The target is a bacterial UDP-glucose/GDP-mannose dehydrogenase N-terminal domain-containing protein.

Target sequence (residues written without a prefix): MNLTLENSRIAIIGLGYVGLPLAVEFGKKAPTMGFDINQTRIDELKKGTDSTLECSDDELAEAINLYYQC

Starting antibody Fv (heavy chain H: and light chain L:, each numbered sequentially): VH: EVQLVESGGGLVQPGGSLRLSCAASGYTIGDYYTHWVRQAPGKGLEWIGGIDPRNGDTIFSPKFKGRFTISADTSKNTAYLQMNSLRAEDTAVYYCARRLGVSVLGYWGQGTLVTVSS VL: DIQMTQSPSSLSASVGDRVTITCRASSSVGLRRLHWYQQKPGKAPKLLIYSASKLLSGVPSRFSGSRSGTDFTLTISSLQPEDFATYYCQQYDIYTGGWTFGQGTKVEIK

In silico complex, binder last:
């Protein structure tokens, strides 16, 4: 295994009830990509809100290493 | 290492147009919003707008909407600020910056000076 | 639009002084989306504090941030020579997508 932790990017696939809190916690610490096929979901998260209310606006703001893709 | 380098500044006459470039290295611009911020000599920071380079979505300060446009070319890893109908009040150092998270600018270029004068 | 009123506009201080800068938001929306930047003459701004109180890695511990209602405070506990600069707060408004900087506070050597 040639992969080191410092060379890894974290990816979370699916930003529902389970995925988003996980992405947020990783995104507080390390570069993290949050992926979801639902563009409306990605658009709201890029604006800093979570319509599912699993993560508050403040929690999303703290995850400065989290970025979103569809 | 993350770097952003602005270019394209210079002297332009009132009513003229100018395009600024923001060349990024050390990351893929499609992964993050790129924002433009300007600073007139001796004045504070003023947000212009931002773009998601992957899909071209933009957001603008109402002050600049209509005169300025933001674009990006992911194949060149570069964002652009097109400025039209320039006025003396547009004289400023123009910075590009990479967004971190959803609300903060963590990486900045060194700026390019635009002077609007006869 | 959320307005950010920064005070004072300037101050003079000596090395070793405790310096406090305040940024007041016109609305309580986005309380953790307020950030502090340092800018030295001829240089780009540099992020110091994000989410009101979180220190960016590599920023000296003499910098701290806090919030009381819509008032946000940047404190430098013991001013150092390299801290003479202009400081800006910045907020993101989730309802408009708008970004607003305070007008800046210049910290000068006395």
């Amino acid at each position: 295994m040639n992969l080191t932790l410092e060379n890894s990017r974290i990816a979370i696939i699916g930003l529902g009830y389970v995925g988003l809190p996980l992405a947020v916690e990783f995104g507080k610490k390390a570069p993290t990509m949050g992926f979801d096929i639902n563009q409306t979901r990605i658009d709201e998260l890029k604006k800093g809100t979570d319509s599912t209310l699993e993560c508050s606006d403040d929690e999303l703001a703290e995850a400065i290493n989290l970025y979103y893709q569809c | 290492e993350v770097q952003l380098v602005e270019s394209g500044g210079g002297l332009v006459q009132p009513g003229g147009s100018l395009r600024l470039s923001c060349a990024a290295s050390g990351y893929t611009i499609g992964d993050y919003y790129t924002h433009w911020v300007r600073q007139a000599p001796g004045k504070g920071l003023e947000w212009i707008g931002g773009i998601d380079p992957r899909n071209g979505d933009t957001i603008f300060s109402p002050k600049f909407k209509g005169r300025f446009t933001i674009s990006a070319d992911t194949s060149k890893n570069t964002a652009y600020l097109q400025m039209n109908s320039l006025r003396a009040e547009d004289t400023a150092v123009y910075y590009c910056a990479r967004r971190l998270g959803v609300s903060v600018l963590g990486y900045w270029g060194q700026g390019t000076l635009v002077t609007v004068s006869s | 639009d959320i307005q950010m009123t920064q005070s004072p506009s300037s101050l003079s201080a000596s090395v070793g002084d405790r310096v406090t800068i305040t940024c007041r938001a016109s609305s309580s929306v986005g309380l953790r989306r307020l950030h502090w930047y340092q800018q030295k003459p001829g240089k780009a701004p540099k992020l110091l504090i994000y989410s009101a109180s979180k220190l960016l890695s590599g920023v000296p511990s003499r910098f701290s941030g806090s919030r009381s209602g819509t008032d946000f405070t940047l404190t430098i506990s013991s001013l150092q020579p390299e801290d003479f600069a202009t400081y800006y707060c910045q907020q993101y408004d989730i309802y408009t997508g708008g970004w607003t900087f305070g007008q800046g506070t210049k910290v000068e050597i006395k």

All structures and binding outcomes here come from computation rather than measurement.

Trial 1 combines H:p.Asp52His with H:p.Val104Tyr, and the variant underperforms the starting design in silico. H:Asp52, in CDR-H2, forms a salt bridge with Lys46 of the target, while H:Val104 in CDR-H3 only grazes Ile64. The variant cannot be placed reliably on the target, so its new contacts are unknown. Histidine gives up the negative charge that suits Lys46, a plausible cost, though the bulky tyrosine may also contribute. The starting design remains the incumbent.

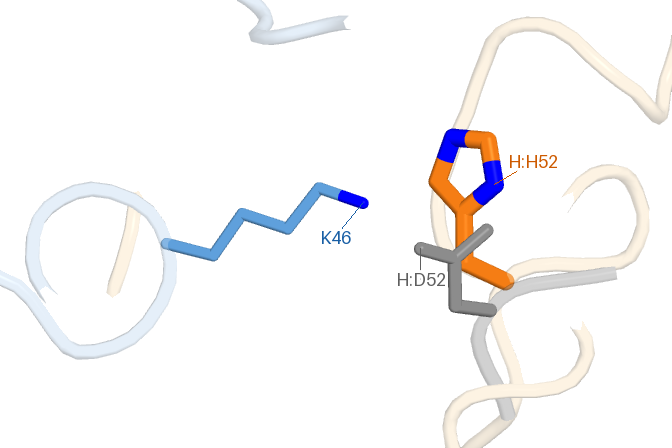
H:p.Asp52His beside Lys46, with the old side chain in gray, the new one in orange and target residues in blue. Throughout, dashed lines are the polar contacts of just the one model drawn; only those that persist from model to model count as bonds in the text.

Trial 2 pairs H:p.Gly101Lys with L:p.Ile94Leu. Together they are predicted to diminish binding. In the incumbent, H:Gly101 of CDR-H3 makes a backbone-to-backbone hydrogen bond with Ile64, and L:Ile94 of CDR-L3 rests against Thr49 and Asp57. No dependable binding mode emerges for the variant. A long lysine could crowd the close backbone approach, but the shifted branch point of leucine is not tested separately. Neither change is kept.

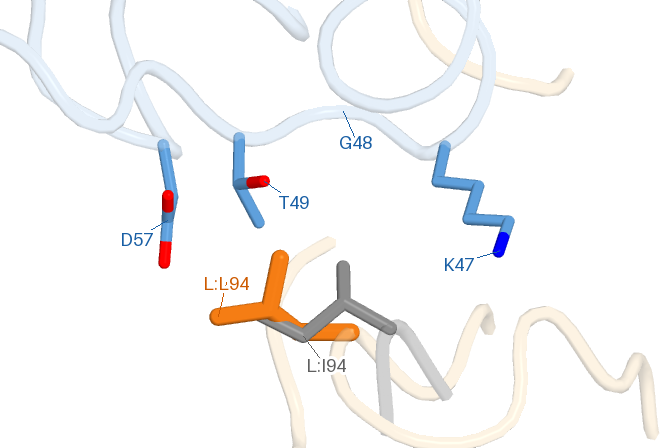
L:p.Ile94Leu with Lys47, Gly48, Thr49 and Asp57.

In trial 3, H:p.Val102Phe and L:p.Tyr50Phe give a design that underperforms in silico. H:Val102 lies against Lys46 and Gly48 at the end of a target helix, and the framework residue L:Tyr50 covers Ile64. The variant's position on the target is uncertain. Phenylalanine may be too large for the valine's place, or the tyrosine hydroxyl may matter in a way the contacts do not show. The incumbent stands.

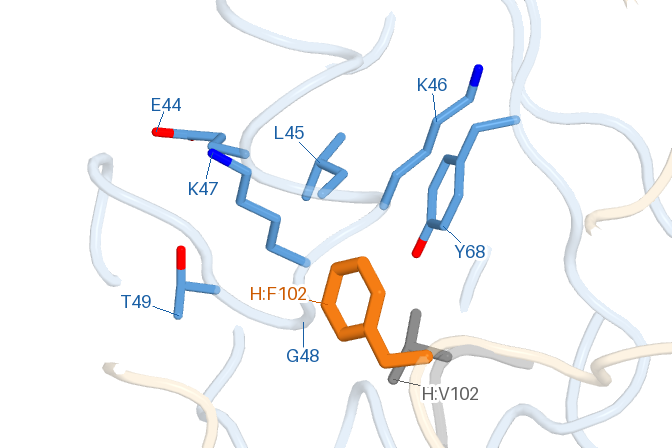
H:p.Val102Phe near Leu45, Lys46, Lys47, Gly48 and Thr49.

Trial 4 makes the single change L:p.Arg32His, which is predicted to diminish binding and is dropped. This CDR-L1 arginine lies along Asp58 and forms salt bridges with both Asp58 and Glu62, on an acidic target helix. With histidine, the model finds no convincing arrangement of the complex. A shorter, mostly neutral side chain probably cannot replace those charge pairs in the loop as it stands here.

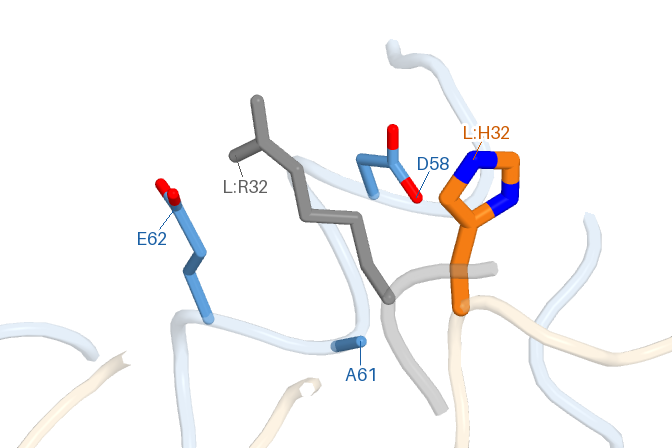
L:p.Arg32His facing Asp58, Ala61 and Glu62.

Trial 5 tests H:p.Gly101Ala alone, and it underperforms the incumbent in silico. The glycine's backbone hydrogen bond with Ile64 gives way to a complex too uncertain to interpret. Alanine has the same backbone bonding groups, so the likely problem is either the space its methyl group needs or a loop conformation that only glycine adopts easily. Either would also fit the lysine result in trial 2. Glycine stays.

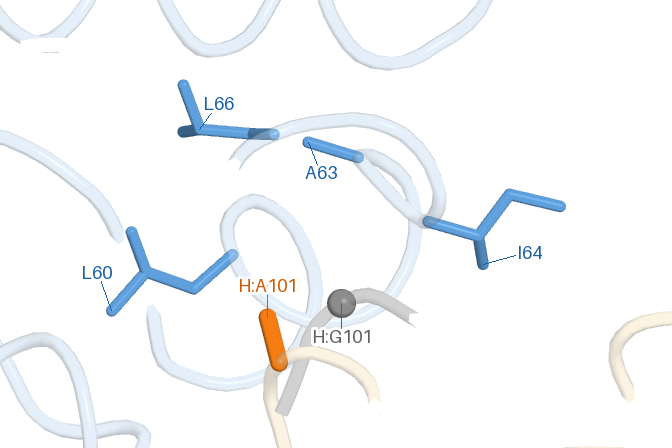
H:p.Gly101Ala among Leu60, Ala63, Ile64 and Leu66.

Trial 6 introduces H:p.Arg99Trp and L:p.Ser51His, with a predicted loss of binding. H:Arg99, in CDR-H3, hydrogen-bonds to the backbone of Lys46, while L:Ser51 in CDR-L2 just brushes Ala61 and Glu62. The variant has no well-defined placement. A rigid indole is unlikely to reproduce arginine's reach to the backbone, and histidine adds bulk next to the acidic helix, but their effects cannot be separated. Both are discarded.

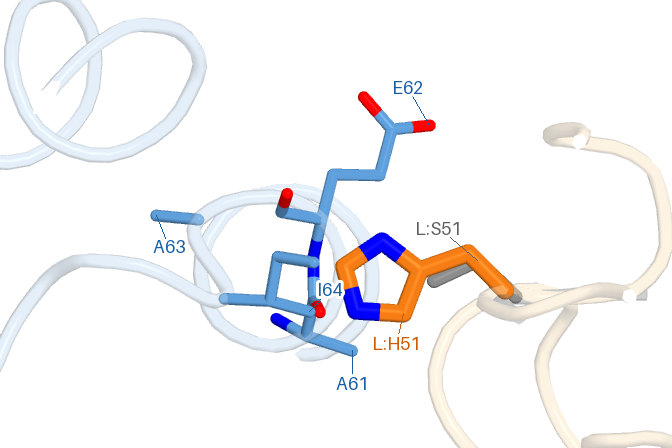
L:p.Ser51His beside Ala61, Glu62, Ala63 and Ile64.

Trial 7 brings together H:p.Asn55Asp and H:p.Gly101Thr. The pair underperforms in silico and is set aside. H:Asn55, in CDR-H2, has no lasting contact with the target, whereas H:Gly101 supplies the backbone bond to Ile64. The variant's contacts cannot be read with confidence. Since alanine alone is already unfavorable at H:101, the larger, branched threonine is the likelier cause, and the effect of the aspartate remains unknown.

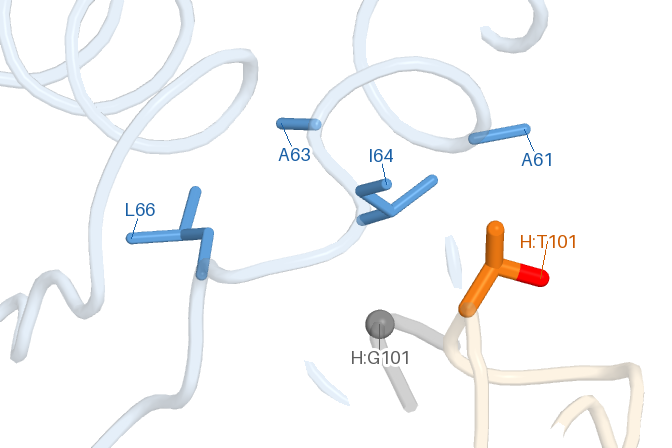
H:p.Gly101Thr with Ala61, Ala63, Ile64 and Leu66.

In trial 8, H:p.Arg99Gln with L:p.Ser51Leu is predicted to diminish binding. The positions are those of trial 6: the arginine bonded to the Lys46 backbone and the serine at the edge of Ala61 and Glu62. Again the model does not settle on a complex. Glutamine can donate hydrogen bonds but is shorter and uncharged, and leucine may be too large beside the helix. Either could account for the result, and the incumbent is unchanged.

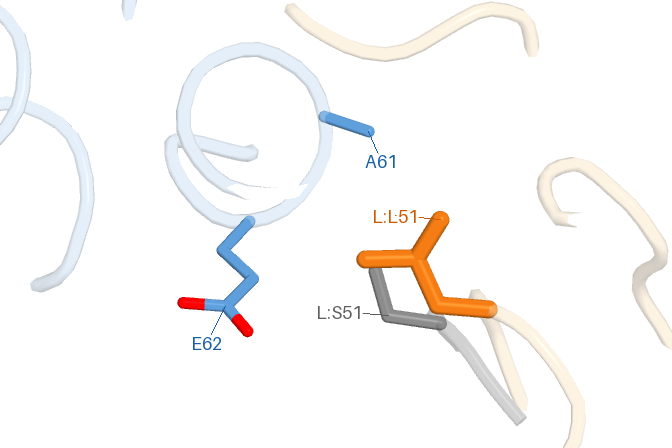
L:p.Ser51Leu next to Ala61 and Glu62.

Trial 9 makes one change in CDR-H1, H:p.Tyr32His, and it outperforms the incumbent in silico. Both the old ring and the new one lie against Tyr67, on a target strand. Elsewhere, L:Arg32 loses its salt bridge with Asp58. The contacts do not explain the gain, although the smaller ring may sit more comfortably against Tyr67. This variant becomes the incumbent.

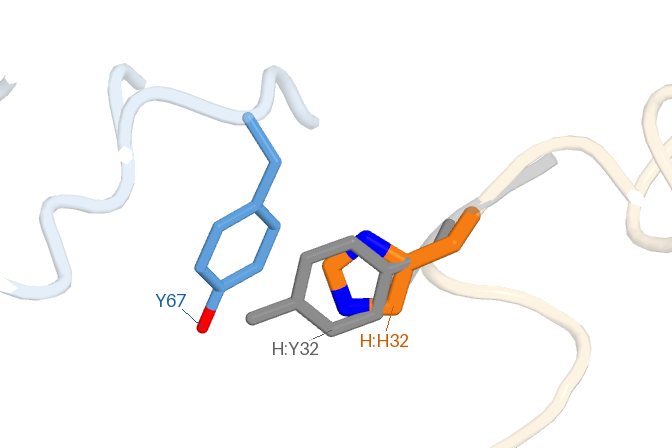
H:p.Tyr32His against Tyr67.

Trial 10 combines H:p.Ile29Leu with the reversion H:p.His32Tyr, and predicted binding falls sharply. H:Ile29 makes no persistent target contact, while H:His32 leans on Tyr67. The variant cannot be positioned with any certainty. Undoing the previous gain probably explains part of the drop, and leucine might also alter how CDR-H1 is supported from within. The incumbent keeps H:Ile29 and H:His32.

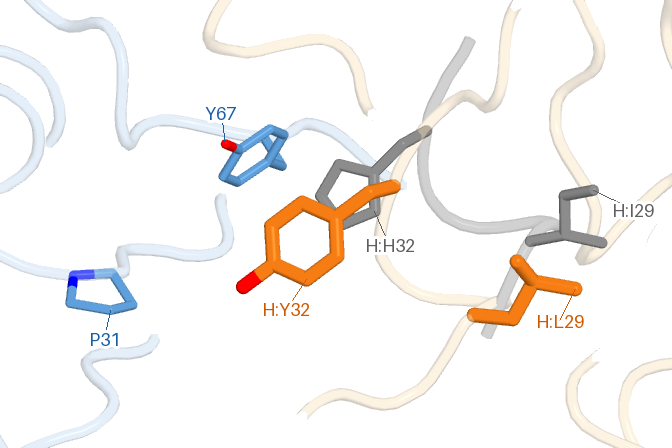
H:p.His32Tyr and H:p.Ile29Leu with Pro31 and Tyr67 of the target.

Trial 11 applies H:p.Arg99Glu and L:p.Arg32Leu, which underperform by a wide margin in silico. In the incumbent, H:Arg99 bonds to the Lys46 backbone and L:Arg32 lies against Asp58. No trustworthy complex is obtained after the changes. Glutamate cannot donate a hydrogen bond to a backbone carbonyl, and leucine offers nothing polar to the acidic helix, so both are plausible liabilities. Neither is carried forward.

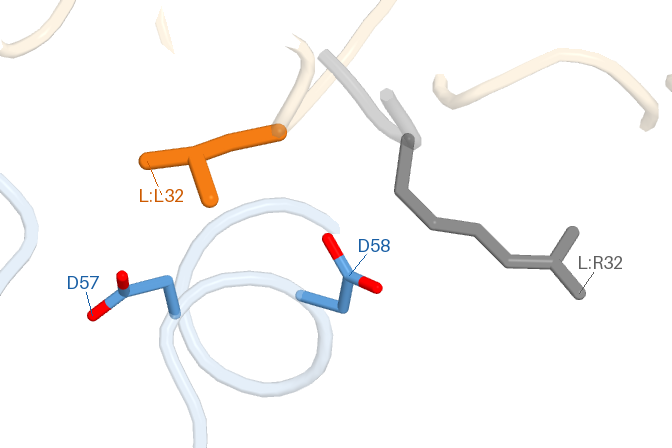
L:p.Arg32Leu near Asp57 and Asp58.

Trial 12 reverses a charge in CDR-H2 with H:p.Arg54Glu, and the change is predicted to boost binding. The arginine places a positive charge close to Lys46. Glutamate instead forms a salt bridge with that lysine, rests against Gln69 and hydrogen-bonds to the backbone of Cys70. Turning a repulsion into an attraction is the likely source of the gain, with Lys46 now paired to both H:Asp52 and H:Glu54. The variant takes over as the incumbent.

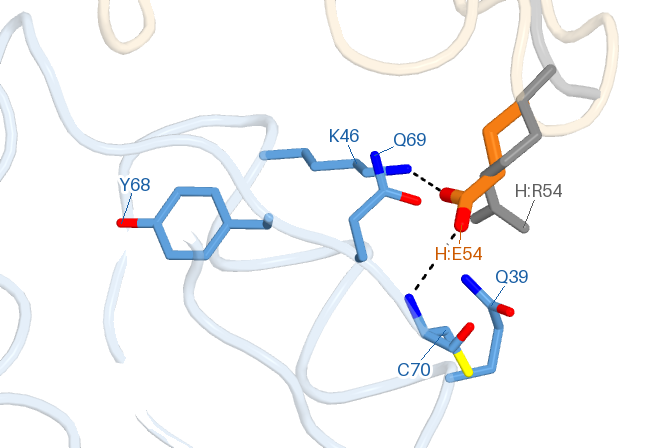
H:p.Arg54Glu with Lys46, Tyr68, Gln69 and Cys70.

In trial 13, H:p.His32Tyr accompanies H:p.Leu100Tyr, and the pair is predicted to diminish binding greatly. H:His32 contacts Tyr67, and H:Leu100 of CDR-H3 makes a hydrophobic contact with Ile64. How the variant would sit on the target is unresolved. The reversion gives up the histidine favored in trial 9, and a larger, more polar tyrosine may fit Ile64 less well than leucine, but the share of each is unknown. The incumbent is retained.

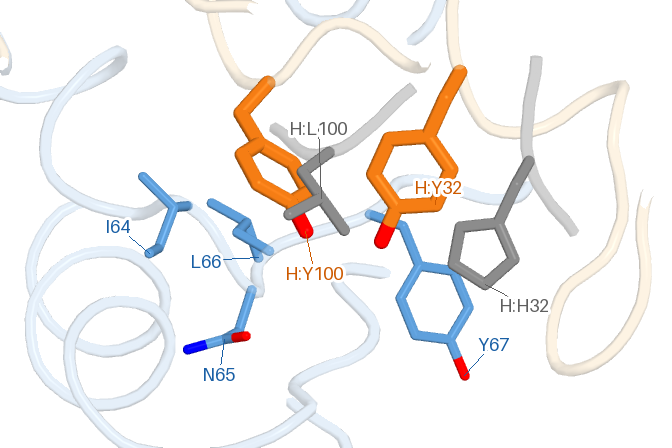
H:p.Leu100Tyr and H:p.His32Tyr along Ile64, Asn65, Leu66 and Tyr67.

Trial 14 changes two neighbors in CDR-L1, L:p.Leu31Gly and L:p.Arg32His. The result outperforms the incumbent in silico. Position L:31 has no stable target contact before or after. L:Arg32, which in this incumbent lies against Asp57 and forms a salt bridge with it, gives way to a histidine that contacts Asp58 and Glu62 and hydrogen-bonds to Glu62.

The same histidine underperforms in silico in trial 4. The adjacent glycine may let the loop bring a shorter side chain up to the helix, but the background also differs by H:His32 and H:Glu54, so the glycine cannot be credited by itself. Both changes join the incumbent.

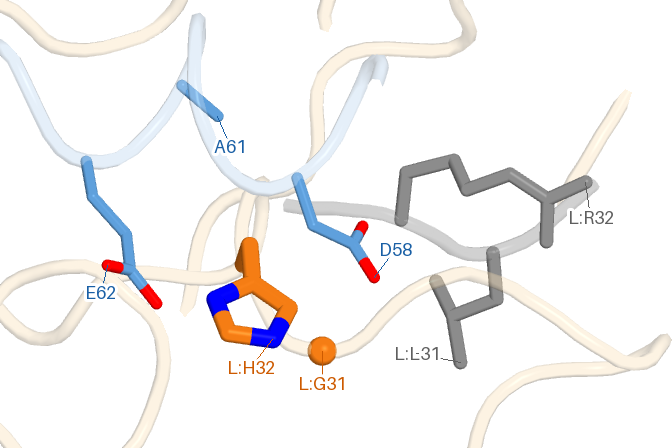
L:p.Arg32His and L:p.Leu31Gly opposite Asp58, Ala61 and Glu62.

Trial 15 pairs H:p.Asp31Phe with L:p.Ser51Thr, and together they are predicted to boost binding. H:Asp31, in CDR-H1, touches Tyr67 and hydrogen-bonds to Gln69. Phenylalanine gives up that bond and lies against both residues. At L:51, threonine turns serine's glancing contact with Ala61 and Glu62 into firmer packing. Elsewhere, L:His32 loses its contact and hydrogen bond with Glu62 and gains a backbone hydrogen bond with Asp58, while L:Ile94 loses contact with Gly48.

Better surface coverage may outweigh the lost interactions, though neither change is isolated. Threonine adds only a methyl group, far less bulk than the histidine and leucine tried there earlier. The pair is carried forward.

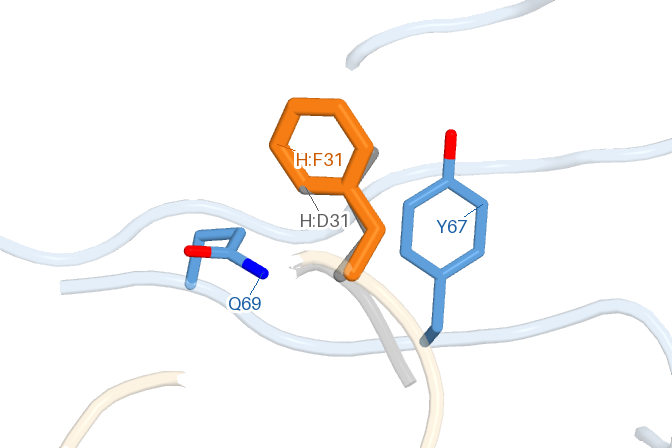
H:p.Asp31Phe against Tyr67 and Gln69.

Trial 16 tests H:p.Asp52Arg, which heavily underperforms the incumbent in silico. The aspartate lies against Lys46 and forms a salt bridge with it. Arginine keeps the contact but sets a positive charge beside the lysine, and H:Glu54 loses its hydrogen bond to the Cys70 backbone. Repulsion is the likely cause, mirroring trial 12 and consistent with the loss of this acid in trial 1. Aspartate stays.

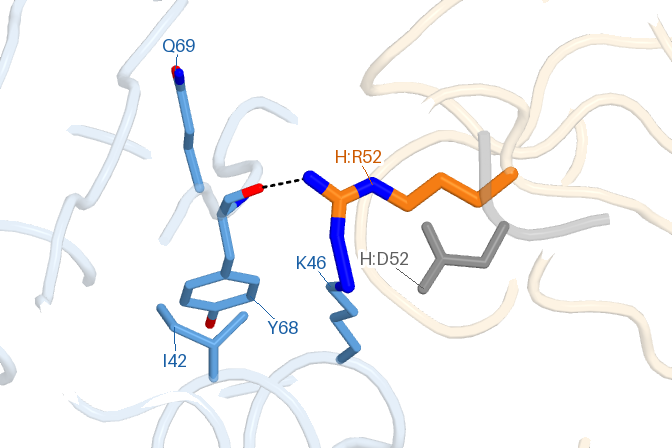
H:p.Asp52Arg with Ile42, Lys46, Tyr68 and Gln69.

The best design overall is that of trial 15, carrying H:p.Asp31Phe, H:p.Tyr32His, H:p.Arg54Glu, L:p.Leu31Gly, L:p.Arg32His and L:p.Ser51Thr. It far outperforms the starting design in silico, and its interface is predicted with moderate confidence.

Its sequence: VH: EVQLVESGGGLVQPGGSLRLSCAASGYTIGFHYTHWVRQAPGKGLEWIGGIDPENGDTIFSPKFKGRFTISADTSKNTAYLQMNSLRAEDTAVYYCARRLGVSVLGYWGQGTLVTVSS VL: DIQMTQSPSSLSASVGDRVTITCRASSSVGGHRLHWYQQKPGKAPKLLIYTASKLLSGVPSRFSGSRSGTDFTLTISSLQPEDFATYYCQQYDIYTGGWTFGQGTKVEIK

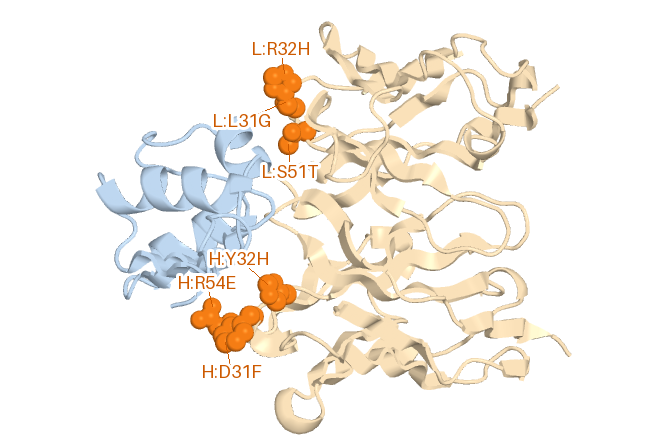
The whole final complex, with the target in pale blue, the binder in pale orange and side chains that differ from the start as orange spheres.

The predictions favor a binder that meets Lys46 with acidic side chains at H:52 and H:54, alongside the ring of H:Tyr33. Positive charge at either acidic position is disfavored. In CDR-H3, they favor glycine at H:101 for the backbone bond to Ile64, which H:Leu100 and L:Tyr50 also cover. H:Arg99 bonds to the Lys46 backbone and the compact H:Val102 sits on Gly48. Replacements of these last four residues all underperform in silico, but only in paired changes, so the case for keeping each is less direct.

On the strand bearing Tyr67 and Gln69, the predictions prefer histidine to tyrosine at H:32 and accept phenylalanine at H:31. Along the acidic helix, the favored design has a small threonine at L:51 and histidine at L:32 next to glycine at L:31, with L:Arg33 pairing with Asp58 and L:Lys54 resting on Glu62. L:Tyr92 on Lys47 and L:Ile94 on Thr49 and Asp57 complete the interface. The clearest things to avoid are any side chain at H:101, a basic residue near Lys46, and the assumption that histidine at L:32 will help regardless of its surroundings.